Target, a TetR family transcriptional regulator C-terminal domain-containing protein: MPKIVDHEKRKKQIAEATWTIIVKKGIEGATVRAIAAEAGISLGSLRHYFSSQEELLLYAMDLVKERVSIRINRLLQSKDSPQQISIRILLELIPYDAESQTEMSVWFHFVMNSLPHAQKEEDGIREGIERIMTGLFEGGLLKKEVDVNLEIERLYALVDGLALHAMLHPKRLSKEKIKKVIVHHMNTLFHQPVEEANI

Starting minibinder: SRERLEQARSFLRKLKRKVPELSDSRRPRFLFYALRELVQSGDSSDPEWRAVYREFADFLEELARTSDNPARYLHQKALLEGVMS

Structure prediction before any mutation:
């Protein structure tokens, strides 16, 4: 098989090693030598893919953004109902598993060190919740008595609190418990409730 | 060690500069990661580490005082103070 098969796969593996080092040791520990050791390759081999530490760190951050974007697009393109999709997107806003916590930790370290591409556009968590709720309202999926503006604030507070507890108390607040809370909450707003088993 | 303590003080100074640059919705999560980093790297039995934690707690109280939603910061302050006791 030709050696050209996966230049990009190798770059992604090096980027994942970079994430591991950032999570364990912060950006200051993310030297090219430390990353090469974590990836199980020589420094010269790493230099074949990335000409500088800065290039590698930018690629690693771009890959985090790409992975998040791919997950969201997959949800939006699924055959699931709009109610199911909204719940799954809300769950993406809560870092309850190792992958999402790694992604948040990488973001945290990039911001702390003023690295390029660390700052997202200021389309924050509240703004995402607002788009979700507005879409559900315009689609006729919420109960008639729902005050959309009030429920946007209530849902934002709930998501923010769950995210806080997931980051600080991961053993107490399992992802199954987080899912139950979000499904329960949204079912109080939906005209047609969804089954937790279908999330 | 003295090197880790100096890194923690530098970390806290950077944190205090960066938080005002973040939107209100991103500040609580950013601060929680900072709290985890300091607690995991520190030693609550060391008076100098307790001073660092106290400075962070004071910063959280300041943020709470100027926030429309102070509970988010005061909750983190209470968690941090629990580490010191």

Every structure and binding effect here is a computer prediction, not a measurement.

## Positions 32 and 36

Is changing the binder's phenylalanine 32 to methionine and arginine 36 to lysine an upgrade over the starting design?

Yes, it is a predicted upgrade and becomes the incumbent. In helix 2, Phe32 rests on the target's Leu164 and Met167, whereas Met32 rests on Ala163 and Leu164. Lys36 settles against the target's Met167, which Arg36 only grazes. Flexible, unbranched side chains may suit this nonpolar patch, though neither change is tested alone.

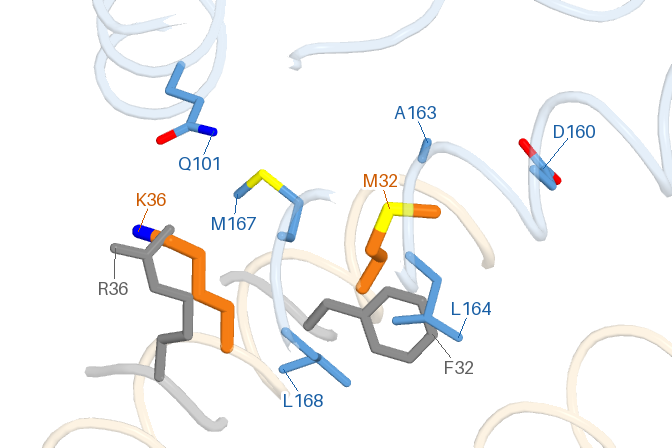
Phenylalanine 32 to methionine and arginine 36 to lysine (old side chains gray, new orange), with target Ala163, Leu164 and Met167 (blue). The close-ups each come from a single predicted structure, whose polar contacts are dashed; a bond that most other predictions lack is treated as absent in the text.

## Positions 26 and 79

Is arginine 26 to isoleucine, with leucine 79 to aspartate, an upgrade or a downgrade?

A predicted downgrade. The binder adopts a different pose: in helix 2, Arg26 skims the target's Trp107 and Lys120 to Glu122, but Ile26 lies against Leu76, Ile89, Arg131 and Ile132. In helix 4, Asp79 loses leucine's contact with target Leu164, plausibly because a charge suits that greasy surface poorly.

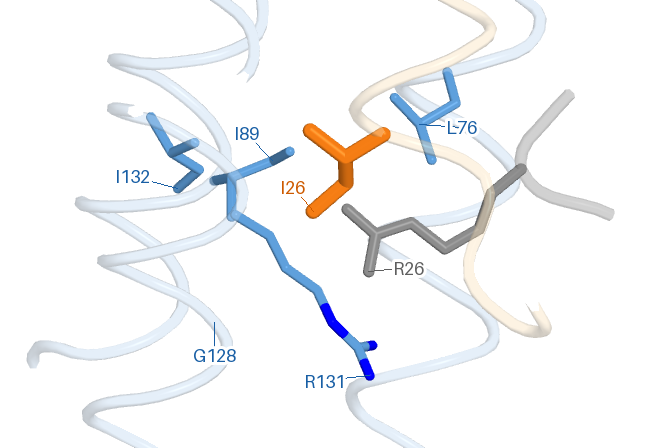
Arginine 26 to isoleucine near target Leu76, Ile89 and Ile132, with the old binder overlaid on the new pose.

## Positions 18 and 30

Would lysine 18 to alanine and phenylalanine 30 to tyrosine strengthen the binder's grip?

No, the predicted grip is far weaker, and no reliable pose emerges. In the incumbent, Lys18 of helix 1 hydrogen-bonds to the target's Ser114 and Val111 backbone, while Phe30 of helix 2 nestles among target Trp107, Phe108, Val111 and Met112. Alanine cannot make those bonds, and tyrosine may bury an unpartnered hydroxyl.

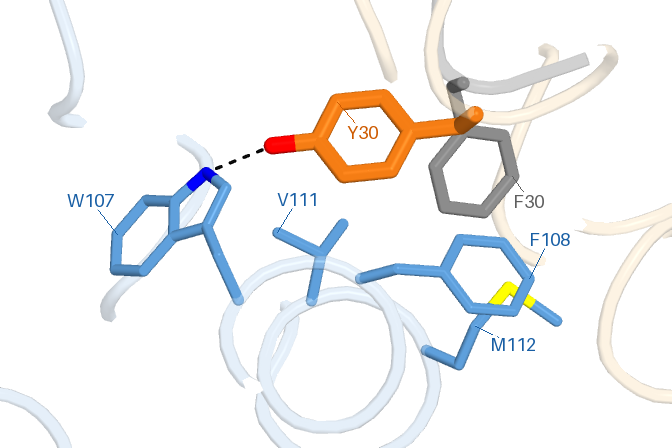
Phenylalanine 30 to tyrosine among target Trp107, Phe108, Val111 and Met112.

## Positions 22 and 75

Would you regret ordering leucine 22 to glutamine with histidine 75 to arginine?

Probably, since predicted binding worsens. The binder's loop residue Leu22 leans on target Val111, which polar Gln22 hardly reaches. Position 75 in helix 4 only brushes the target before and after, so the lost hydrophobic contact seems the likelier cause.

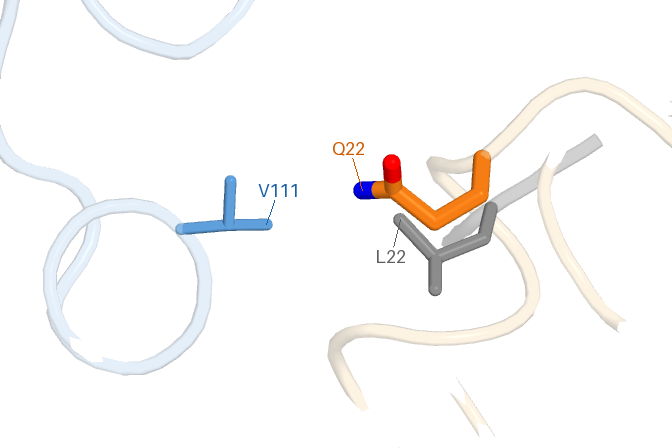
Leucine 22 to glutamine beside target Val111.

## Position 72

Is arginine 72 to alanine predicted to strengthen or weaken binding?

It is predicted to strengthen it, and the change is kept. Arg72 in helix 4 touches and hydrogen-bonds to target Tyr156. Ala72 makes no lasting contact, but the binder's Asn69 now bonds to Tyr156, and its Gln76 meets target Leu164. Removing a long side chain may let these neighbors approach.

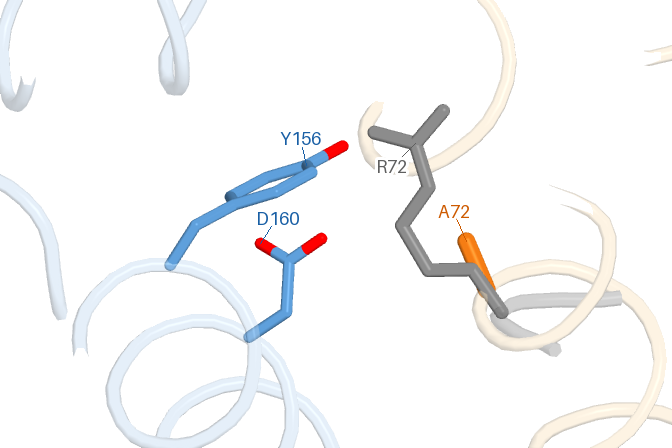
Arginine 72 to alanine near target Tyr156 and Asp160.

## Positions 15 and 35

Is leucine 15 to aspartate, with leucine 35 to proline, an upgrade over the incumbent?

No, it is a large predicted downgrade, with no dependable pose. Leu15 in helix 1 covers target Met112, while Leu35 in helix 2 grazes target Leu164 and Leu168. Aspartate would put a charge against a nonpolar side chain, and proline may disrupt its helix.

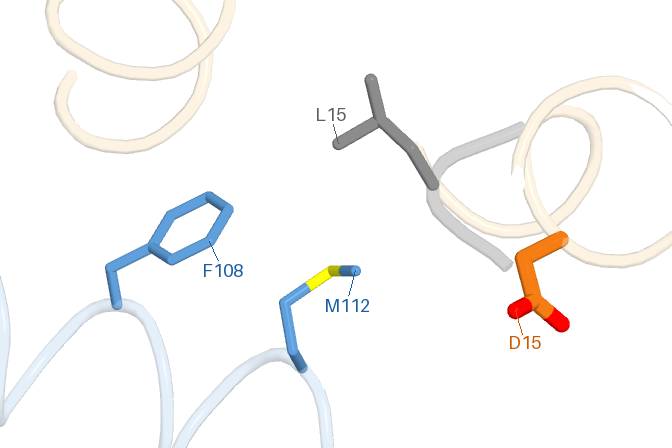
Leucine 15 to aspartate near target Phe108 and Met112, with the candidate overlaid on the incumbent's pose.

## Positions 30 and 33

Is phenylalanine 30 to tryptophan, with tyrosine 33 to leucine, an upgrade or a downgrade?

A steep predicted downgrade that leaves the binder's placement uncertain. In helix 2, Phe30 fits against target Phe108, Val111 and Met112. Tyr33 lies across target Met104, Phe108 and Met167 and hydrogen-bonds to Ser105. Tryptophan may be too large, and leucine offers neither ring nor hydroxyl.

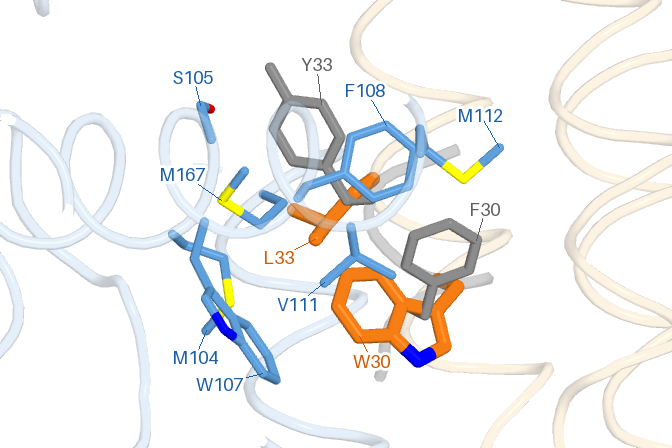
Phenylalanine 30 to tryptophan and tyrosine 33 to leucine near target Ser105, Phe108 and Met112.

## Positions 25 and 29

Would serine 25 to histidine and arginine 29 to leucine tighten the binder's hold?

No, the modelled hold weakens greatly. Arg29 in helix 2 forms a salt bridge with the target's Asp160, hydrogen-bonds to its Leu93 backbone, and lies along its Met104 and Ile125. Leu29 keeps only the Ile125 contact. His25 gains contacts with target Arg126 and Tyr156, apparently too little compensation.

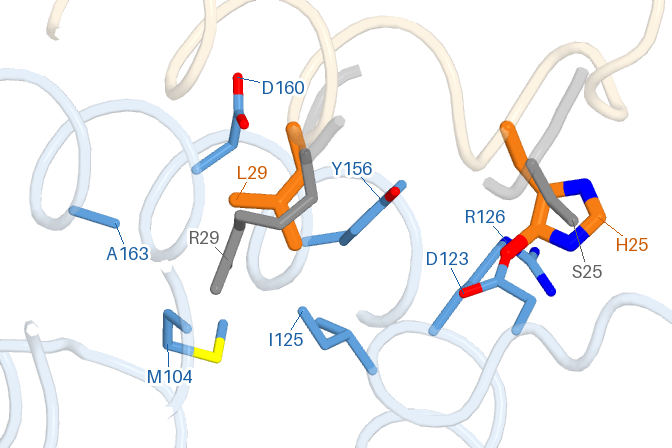
Serine 25 to histidine and arginine 29 to leucine near target Ile125, Tyr156 and Asp160.

## Positions 18 and 29

Is lysine 18 to tryptophan, with arginine 29 to aspartate, an order you would regret?

Probably: computed binding is far worse, and no pose can be trusted. Tryptophan is unlikely to reproduce Lys18's hydrogen bonds to target Val111 and Ser114. Asp29 would face target Asp160 with a like charge in place of a salt bridge. Either change could be responsible.

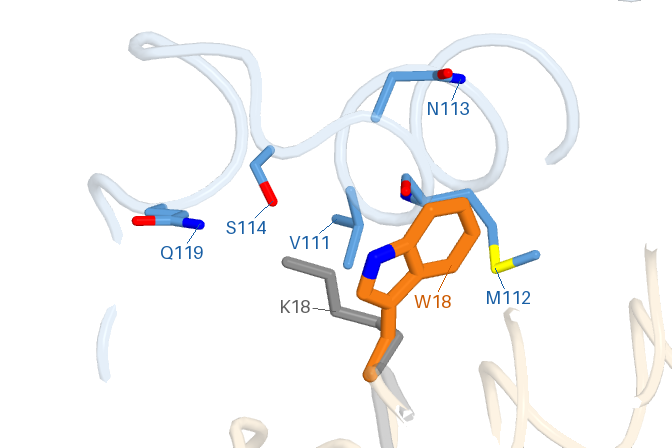
Lysine 18 to tryptophan near target Val111 and Ser114, with the candidate overlaid on the incumbent's pose.

## Positions 33 and 35

Are tyrosine 33 to histidine and leucine 35 to tyrosine predicted to strengthen or weaken binding?

They are predicted to weaken it sharply. His33 still touches target Met104, Phe108 and Met167 but loses the Ser105 hydrogen bond, while Tyr35 presses on target Leu168. The binder's Glu37 also comes near the target's Glu28, so repulsion may add to the cost.

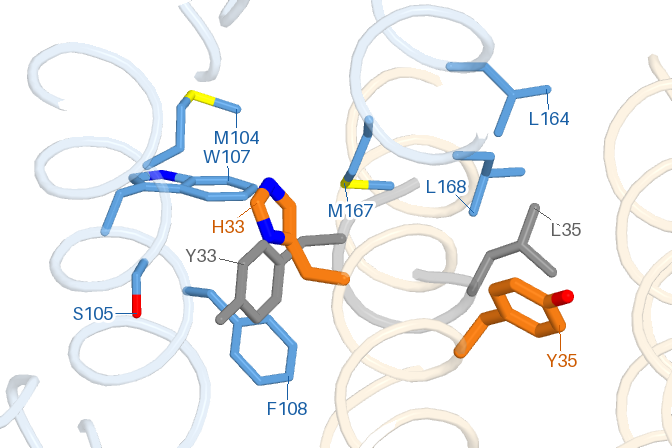
Tyrosine 33 to histidine and leucine 35 to tyrosine near target Ser105, Phe108 and Leu168.

## Position 36

Is lysine 36 to leucine an upgrade over the incumbent?

No, it is a large predicted downgrade. Leu36 keeps lysine's contact with target Met167 and adds Leu168, yet the binder's Tyr33 and Asn69 lose their hydrogen bonds to target Ser105 and Tyr156. The branched side chain may nudge the binder out of position.

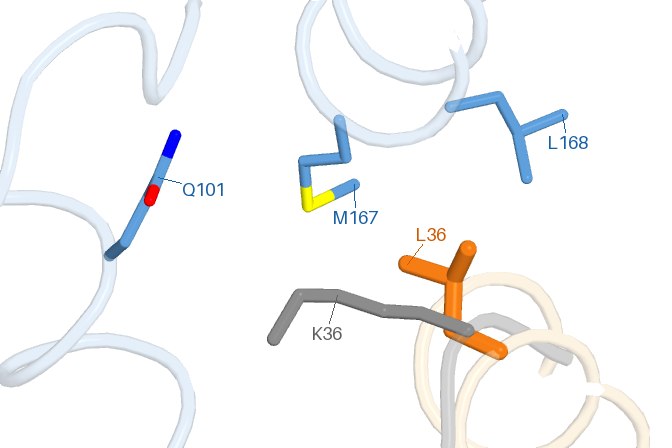
Lysine 36 to leucine beside target Gln101, Met167 and Leu168.

## Positions 15 and 79

Is leucine 15 to valine, with leucine 79 to histidine, an upgrade or a downgrade?

A predicted upgrade, and both changes carry forward. The smaller Val15 retains contact with target Met112. His79 keeps target Leu168 but gives up Leu164, and the binder's Lys14 loses its hydrogen bond to target Asn113. These contacts do not explain the gain.

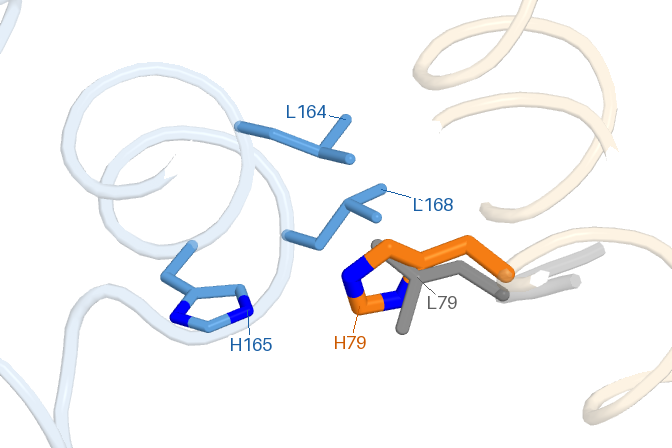
Leucine 79 to histidine near target Leu164, His165 and Leu168.

## Position 33

Would tyrosine 33 to leucine, on its own, strengthen the grip?

No, it weakens the predicted grip. Leu33 still meets target Met104 and Phe108 but loses Met167 and the Ser105 hydrogen bond. Since histidine also misses that bond, tyrosine's reach and hydroxyl both seem useful here.

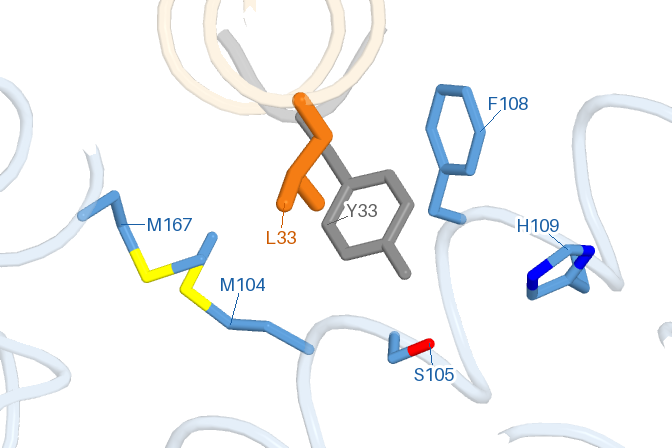
Tyrosine 33 to leucine near target Met104, Ser105, Phe108 and Met167.

## Position 15

Would you regret ordering valine 15 to tyrosine?

Probably, as predicted binding falls steeply. Tyr15 touches target Phe108 as well as Met112, but the binder's Phe11 loses its own contact with Met112. The ring may crowd a space that accommodates valine or leucine.

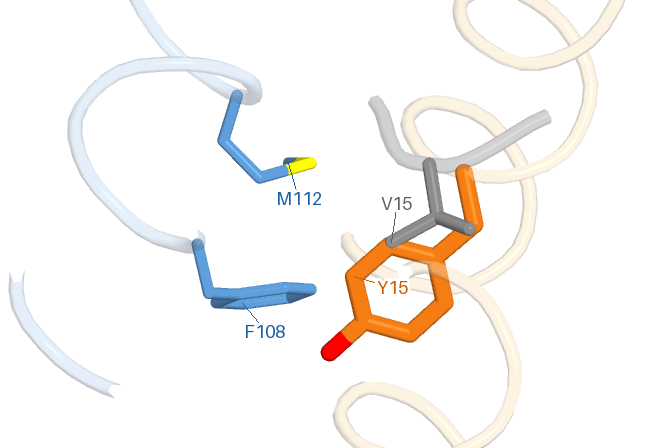
Valine 15 to tyrosine beside target Phe108 and Met112.

## Positions 30 and 35

Are phenylalanine 30 to isoleucine and leucine 35 to tryptophan expected to strengthen or weaken binding?

They are expected to weaken it greatly. Ile30 keeps target Trp107, Phe108 and Val111 but misses Met112. Trp35 adds target Met167 to leucine's Leu168 contact, while the binder's Tyr33 loses Met167 and its Ser105 bond, perhaps displaced by the bulky newcomer.

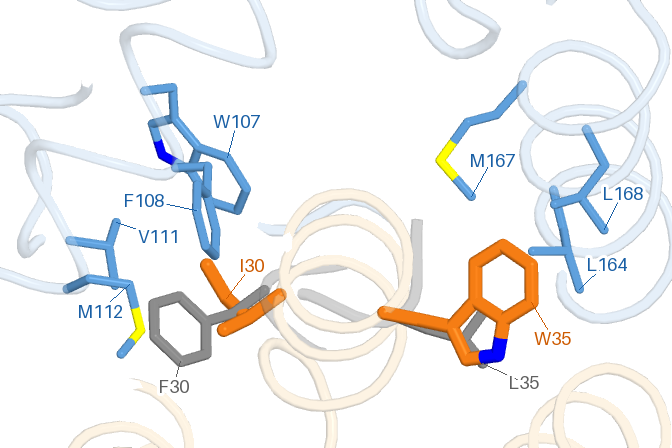
Phenylalanine 30 to isoleucine and leucine 35 to tryptophan near target Phe108, Met112, Met167 and Leu168.

## What this target wants

The best candidate carries Val15, Met32, Lys36, Ala72 and His79, and is predicted to bind far better than the start.

Its sequence: SRERLEQARSFLRKVKRKVPELSDSRRPRFLMYALKELVQSGDSSDPEWRAVYREFADFLEELARTSDNPAAYLHQKAHLEGVMS

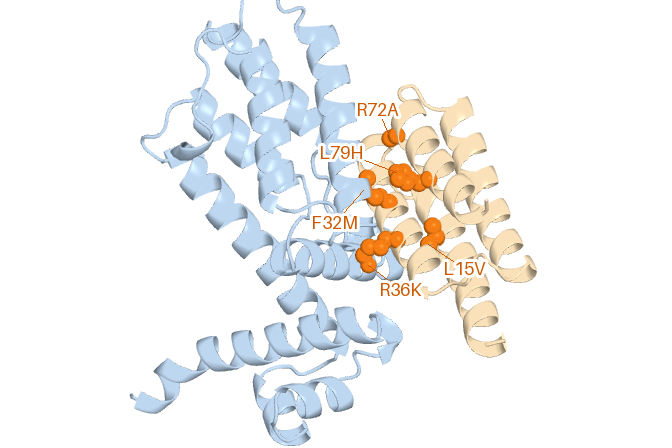
The final complex, with the target pale blue, the binder pale orange and the changed side chains as orange spheres.

The predictions favor an interface carried by the binder's helix 2: Arg29 paired with target Asp160, Phe30 in the hydrophobic patch around target Phe108, and Tyr33 bonded to target Ser105. They also favor flexible Met32 and Lys36, with Leu35, along the target's Ala163 to Leu168 stretch.

Around that core, they favor a modest hydrophobic side chain at binder position 15, hydrogen-bonding Lys18, nonpolar Leu22 and a small residue at 72. They disfavor leucine at 33 or 36 and a large ring at 15. On the less certain evidence of paired changes, they also disfavor aspartate at 15, 29 or 79, proline or large rings at 35, and the replacements tried for Phe30.